We started with a nanobody that had no settled way of sitting on its target, a SinR family protein. The structures you will meet were computed rather than measured, as was every verdict on whether a swap helped binding, hurt it or left it alone.

Here is the target: MAVYSISYDLNKEGQNYKDLIAEIKSFNGYCKVMDSYWFVSSNNDAQIVYSKLAKHIDKNDRLLVMQTSSNRQGWLDKDVWEWLNKHEIKSVV

And here is the starting nanobody: QLQLVESGGGLVQAGGSMRLSCAASRNIDDYLMGWHRQAPGKQRELVAKISNVGSNYADSVKGRFTISRDNTKNTVYLQMNSLKVEDTAVYYCAAEELDGIPLYWGQGTQVTVSS

Computed backbone of the complex, before any changes:
Amino acid sequence: MAVYSISYDLNKEGQNYKDLIAEIKSFNGYCKVMDSYWFVSSNNDAQIVYSKLAKHIDKNDRLLVMQTSSNRQGWLDKDVWEWLNKHEIKSVV
Amino acid sequence: QLQLVESGGGLVQAGGSMRLSCAASRNIDDYLMGWHRQAPGKQRELVAKISNVGSNYADSVKGRFTISRDNTKNTVYLQMNSLKVEDTAVYYCAAEELDGIPLYWGQGTQVTVSS
């Protein structure tokens, strides 16, 4: 199980947005970080995660899927950090 | 407020089948709907979830359980086949807004699988 960051930039025509959010919420775990930035957890690699999400975007949209690591820093709500700690896969002691 | 009412639970022999229903008090088109369960002494766990883009299942129930929905009736179903004693739990219906955080729960229905 790995954690992926999901970032996107959509042309704000709401149809694609609802389907993309529904697909994000179909993963084993998900966490909204910012308006267009989420974490998901999945047993699949980034290519498969991307392919599931890409069904819901147009050619003018942007979508990035990137595996996270423990080397990270930010200023976020406490519950986002708790979610990351719970779902981190390649965590070594 | 979204209200959820589960029905269909009860006693069933191992190997048997049972269908749970979850009636919602309003339209569910823009909700992520799901079934969770809590066995005695264990934490509540996801069983299955469904939205407009598809469904997903816990590994322990894949191939045996099917989640479906009827948006005209604002109802979500869980068809449970090949039931095992390990499936004994209180089953809860849950709903989450696609664009929001609020998570709504039903009161649960008991499913007991006897050997």

Residues are numbered straight along each chain, without an antibody numbering scheme. Each round made its swaps on the best design so far, which I'll call the parent.

The first round paired a swap in the binder's CDR2 with one in CDR3, S51Y/L98I. With the parent's position uncertain, neither old residue had a known partner. The binder bearing S51Y/L98I underperformed the parent in the prediction. It could not be placed reliably either, and the effects of the bulky ring and the rebranched side chain could not be separated.

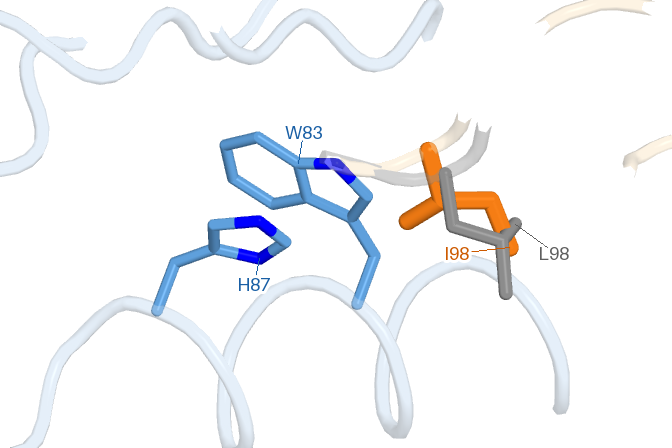
L98I near target Trp83 and His87, with the old binder laid onto the new pose, the old side chain gray, the new one orange and target residues blue. Here and below, any dashes link polar atoms that lie close in one sampled model; the description keeps to bonds found in a majority of the models.

Next came E96Y, which replaced a CDR3 carboxylate, its contacts also unknown, with an aromatic ring. For E96Y, predicted binding to the target was lower. The pose remained too uncertain to tell us why.

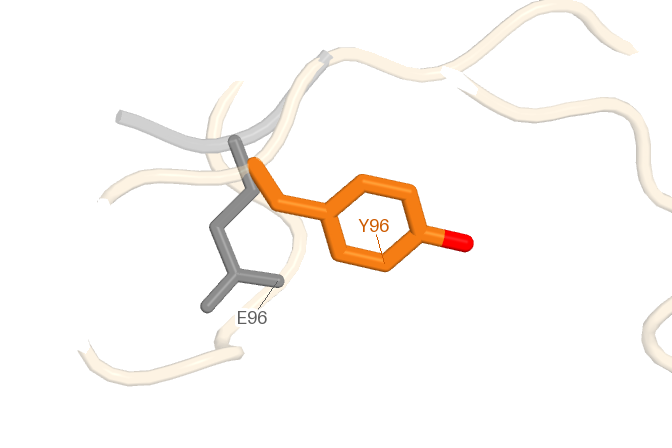
E96Y with the old binder laid onto the new pose and no target residue close enough to draw.

Round three, V53G/D99L, removed a side chain in CDR2 and made an acidic position in CDR3 hydrophobic. Again, I can name no partners for the old residues. In the model, the pair appeared to leave the binder worse at binding the target, with no dependable structure to implicate either swap.

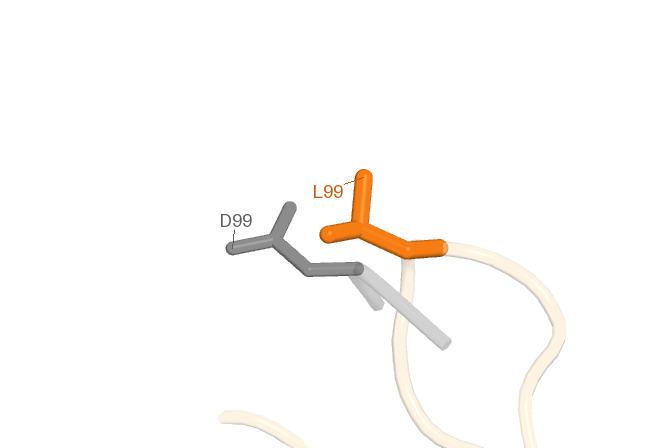
D99L with the old binder overlaid on the new pose and no target residue within drawing range.

Round four tried K49L, exchanging a long, charged CDR2 side chain of uncertain placement for a shorter, greasy one. K49L was a predicted loss for binding. Leucine lacks lysine's hydrogen-bonding amine, though no trustworthy contacts were available to test that explanation.

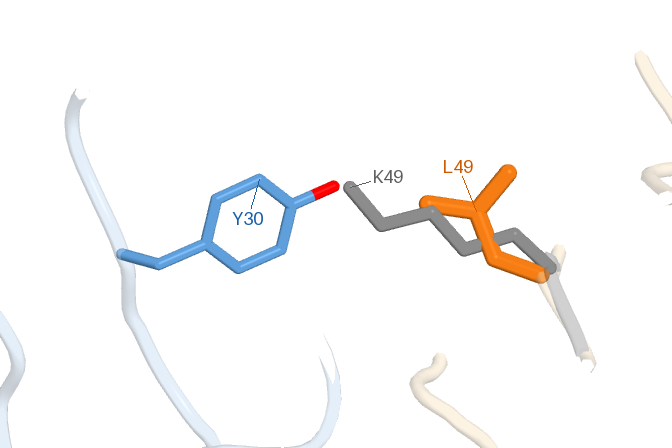
K49L near target Tyr30, with the old binder laid onto the new pose.

Round five returned to the binder's Val53 and Asp99, still without assigned partners, as V53G/D99F. Binding-wise, the variant was computed to be impaired, and its position stayed unresolved. It shared the glycine with round three, which cast suspicion on that swap without isolating it.

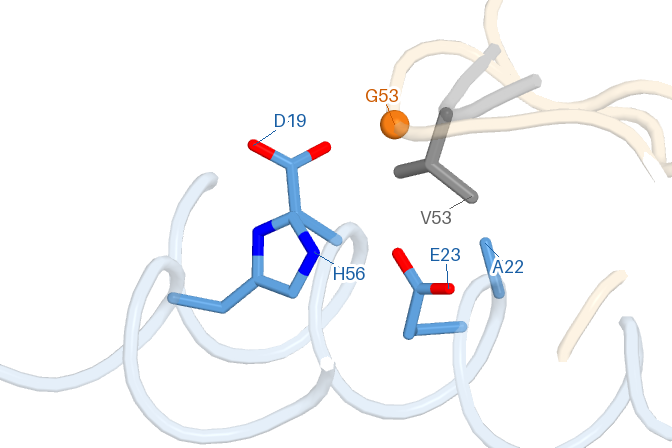
V53G with target Asp19, Ala22, Glu23 and His56.

Then S51R put a long, positive side chain in place of the small CDR2 serine, whose surroundings were still undefined. With S51R made, binding was expected to be poorer. No clear pose emerged, but both large residues tried here had appeared in weaker variants, so space may have been limited.

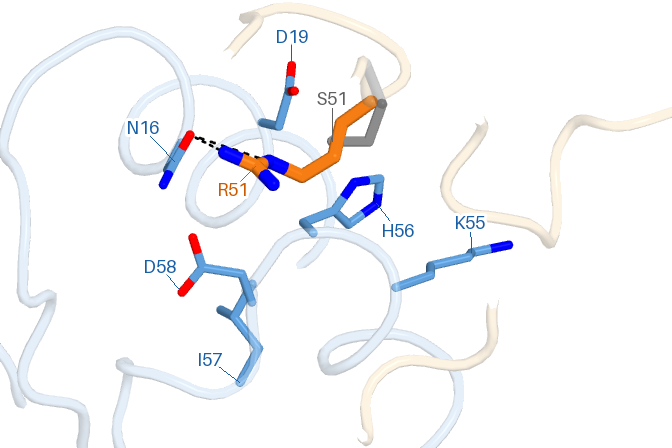
S51R near target Asn16, Asp19, Lys55, His56, Ile57 and Asp58, with the old binder laid onto the new pose.

Round seven, V53A, trimmed the CDR2 valine to a methyl group, again with no old contacts to go on. The binder bearing V53A was predicted to underperform the parent, and it found no convincing seat. Every variant that shortened this valine had fared worse, suggesting that its bulk was useful. The starting design remained the parent.

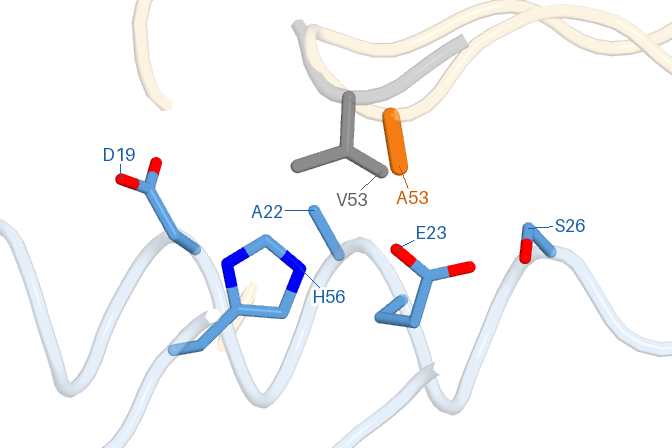
V53A with target Asp19, Ala22, Glu23, Ser26 and His56.

Round eight was S51T, which kept the hydroxyl of that unplaced serine and added a methyl group. For S51T, predicted binding to the target was higher, and now we had a pose we could read. The binder's Thr51 rested against Ala22 on a target helix and hydrogen-bonded to Ser26, a turn further along. Threonine probably suited this spot because it offered both a little packing surface and a hydroxyl, without the bulk of tyrosine or arginine. This variant became the parent.

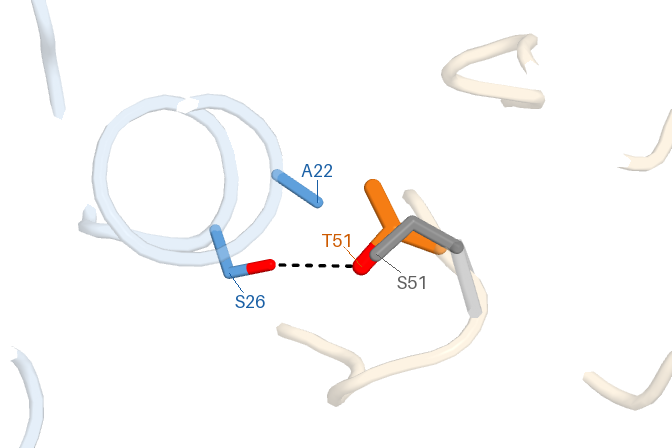
S51T with target Ala22 and Ser26.

Round nine moved to CDR3 with I101F, where the isoleucine had no consistent contact with the target. In the model, I101F appeared to leave the binder no better or worse at binding. The new ring only grazed target Lys25 and Lys32, while the binder's Leu32 lost its packing against target Lys25. A small gain and a small loss may have cancelled, and the swap was not kept.

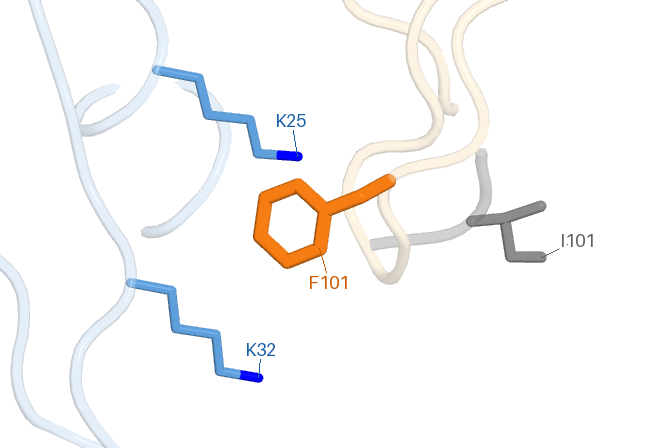
I101F with target Lys25 and Lys32.

Round ten combined two CDR3 swaps, E96F/L98A. The binder's Glu96 had formed a salt bridge with target Lys25 and a hydrogen bond to target Tyr30. Its Leu98 had leaned on target Ala22 and hydrogen-bonded through the backbone to Lys25. E96F/L98A was a large predicted loss for binding, and the nanobody no longer held a definite position. Phenylalanine cannot replace a carboxylate's polar bonds, and alanine offers much less surface than leucine, so either swap could have done the damage. The earlier result for E96Y was at least consistent with a need for the acid.

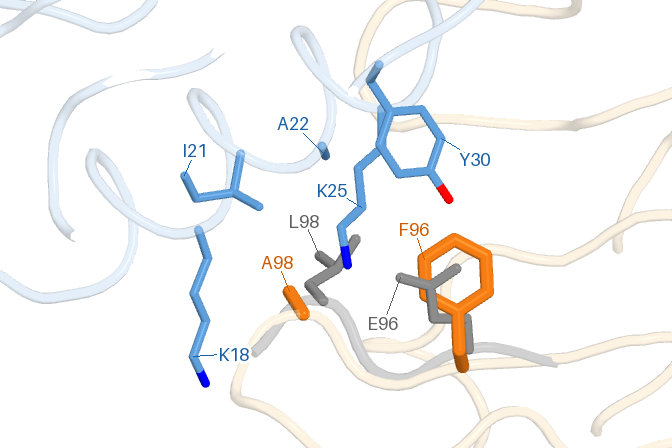
E96F/L98A laid onto the earlier design's pose, with target Lys18, Ile21, Ala22, Lys25 and Tyr30.

In round eleven, L32V shortened a CDR1 leucine that lay against target Lys25 and Tyr30. Binding-wise, the L32V variant was essentially unchanged in the prediction. Valine kept the contact with Lys25 but no longer reached Tyr30, which suggested that this bit of packing was dispensable. The parent kept its leucine.

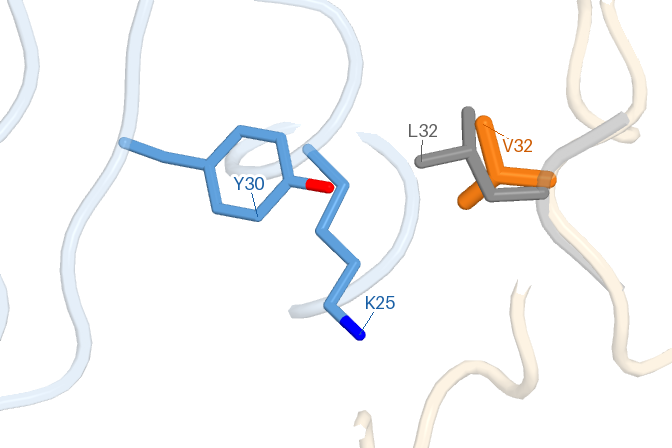
L32V with target Lys25 and Tyr30.

Round twelve was G54A/I101F. The binder's Gly54, in CDR2, had just brushed target Ser26, and its Ile101 still had no regular partner. With both swaps made, binding was expected to be better. Ala54 made only glancing contact with target Glu23 and Ser26, Phe101 had no lasting contact, and the binder's Leu32 again came away from target Lys25. Those contacts hardly explained the gain. Since I101F alone had been neutral on the same parent, the alanine seemed to matter, by itself or together with the ring, perhaps by stiffening CDR2. Both swaps were carried forward.

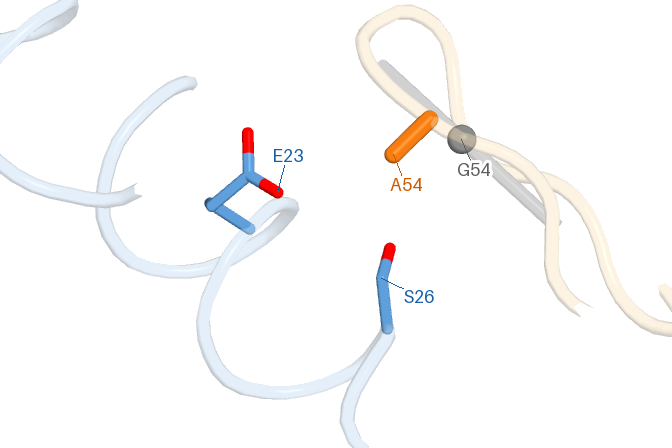
G54A with target Glu23 and Ser26.

Round thirteen tested D99F by itself. The CDR3 aspartate had scarcely reached target Tyr17. The binder bearing D99F outperformed the parent in the prediction. Its Phe99 settled against target Tyr17, Lys18 and Ile21, and packing on Lys18 passed from the binder's Asp30 to its Leu98. A tyrosine ring, an isoleucine and the hydrocarbon stem of a lysine make a fairly greasy patch, which likely suited phenylalanine better than a short acid. Recall that phenylalanine and leucine here had both appeared in weaker variants, but those also carried V53G and lacked the swaps adopted since. D99F joined the parent.

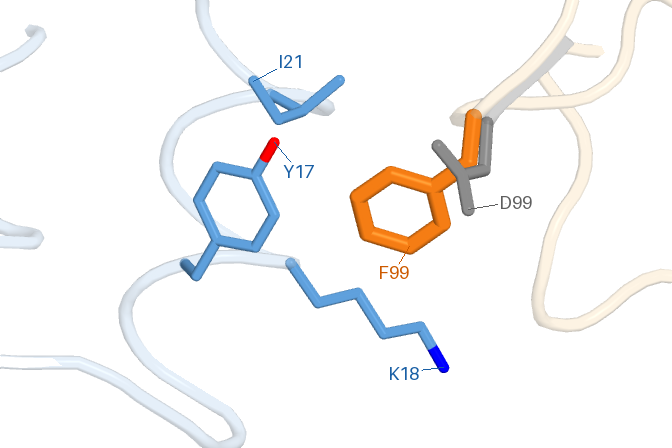
D99F with target Tyr17, Lys18 and Ile21.

Round fourteen, P102R, replaced a CDR3 proline that made no sustained contact with the target. For P102R, predicted binding was far higher. The arginine made no sustained contact either, but its neighbor Phe101 now packed against target Lys25 and Tyr30. Proline restricts the backbone, so removing it may have let the loop bring that ring down onto the target. With no other replacement tried, we could not tell whether arginine itself mattered. This variant became the parent.

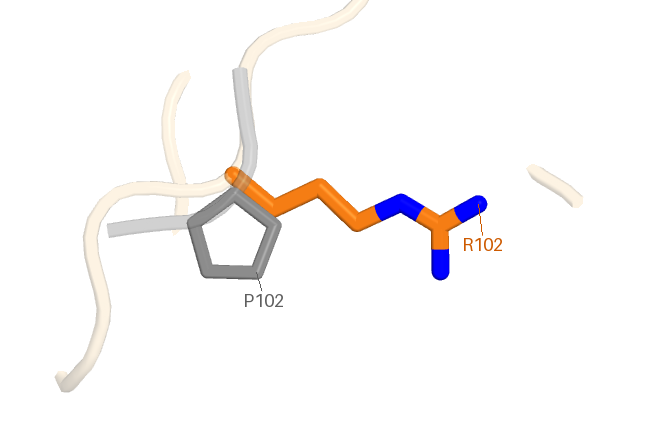
P102R, with no target residue near enough to be drawn.

Round fifteen introduced two aromatic residues, L32W/E97Y. In this parent, the binder's Leu32 rested on target Tyr30, and its Glu97 made a backbone hydrogen bond to target Lys25. In the model, the pair appeared to leave the binder worse at binding the target. Yet Trp32 packed against both Lys25 and Tyr30 and hydrogen-bonded to the latter, while Tyr97 preserved the backbone bond, so the contacts did not account for the result. Crowding by the tryptophan or the loss of a negative charge near the lysine might have contributed. Neither swap was kept.

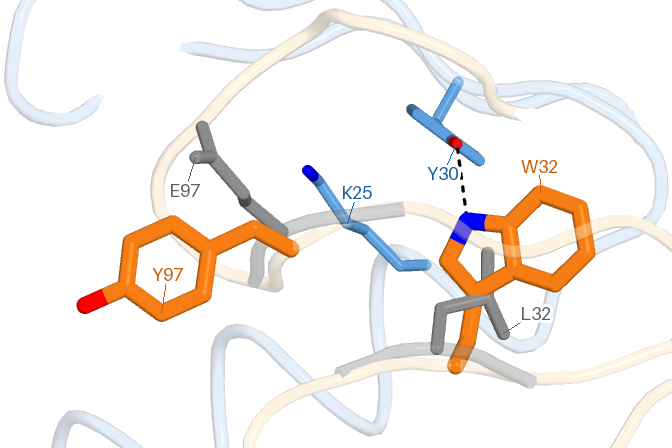
L32W/E97Y with target Lys25 and Tyr30.

Round sixteen, N56D, turned a CDR2 amide into an acid of nearly the same shape. The binder's Asn56 had hydrogen-bonded to the backbone of target Ser26. N56D was a large loss for computed binding. The hydrogen bond disappeared, and Asp56 merely skimmed target Ser26, Phe27 and Asn28. The likely reason was that asparagine donated a hydrogen to a backbone carbonyl, whereas aspartate could only face that oxygen with a negative charge. The asparagine stayed.

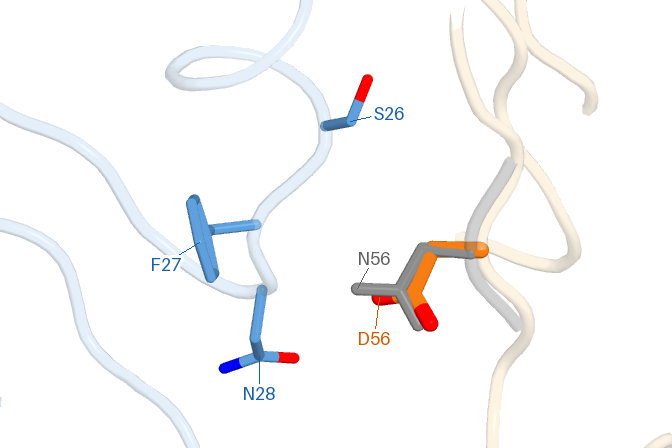
N56D with target Ser26, Phe27 and Asn28.

The best design overall was therefore the one from round fourteen, carrying S51T/G54A/D99F/I101F/P102R. It was predicted to bind far better than the starting nanobody, with a well-defined interface.

Here is its sequence: QLQLVESGGGLVQAGGSMRLSCAASRNIDDYLMGWHRQAPGKQRELVAKITNVASNYADSVKGRFTISRDNTKNTVYLQMNSLKVEDTAVYYCAAEELFGFRLYWGQGTQVTVSS

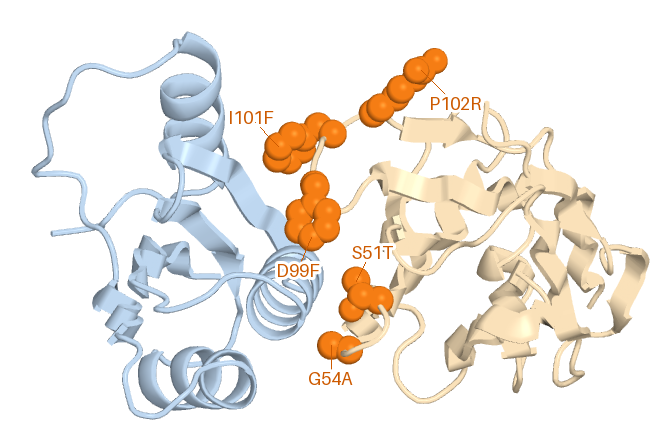
The whole final complex, with the target pale blue, the binder pale orange and the side chains that differ from the start shown as orange spheres.

So what did this target want from a binder? The predictions favored covering its helical stretch from Tyr17 to Ser26, along with the nearby strand residues Tyr30, Lys32 and Trp38. Target Lys25 was the hub. The binder's Glu96 formed a salt bridge with it while also bonding to target Tyr30, and the binder's Glu97, Leu98 and Gly100 held it through backbone hydrogen bonds. Around that polar center, the favored side chains were hydrophobic: Leu98 against target Lys18 and Ala22, Phe99 on the patch around target Tyr17 and Ile21, and Phe101 against target Lys25, Tyr30, Lys32 and Trp38. That last ring settled in only once arginine had replaced the binder's Pro102. In CDR1, Asp30 paired with the charge of target Lys18, and leucine or valine served about equally at binder position 32.

In CDR2, the predictions favored modest size and well-placed hydrogen bond donors. The binder's Thr51 fitted against target Ala22 and Ser26, its Val53 packed among target Asp19, Ala22, Glu23 and His56, and its Ala54 sat at the edge. The binder's Lys49 reached the target backbone at Lys25 and Phe27, as its Asn56 did at Ser26.

The predictions argued against removing either of those donors, shrinking the binder's Val53 or putting a large residue at its position 51 or an aromatic one at 96. They also disfavored L32W/E97Y as a pair, despite its added contacts. What they favored was keeping the polar bonds intact and fitting hydrophobic side chains around them, on a loop able to bring those side chains to the target.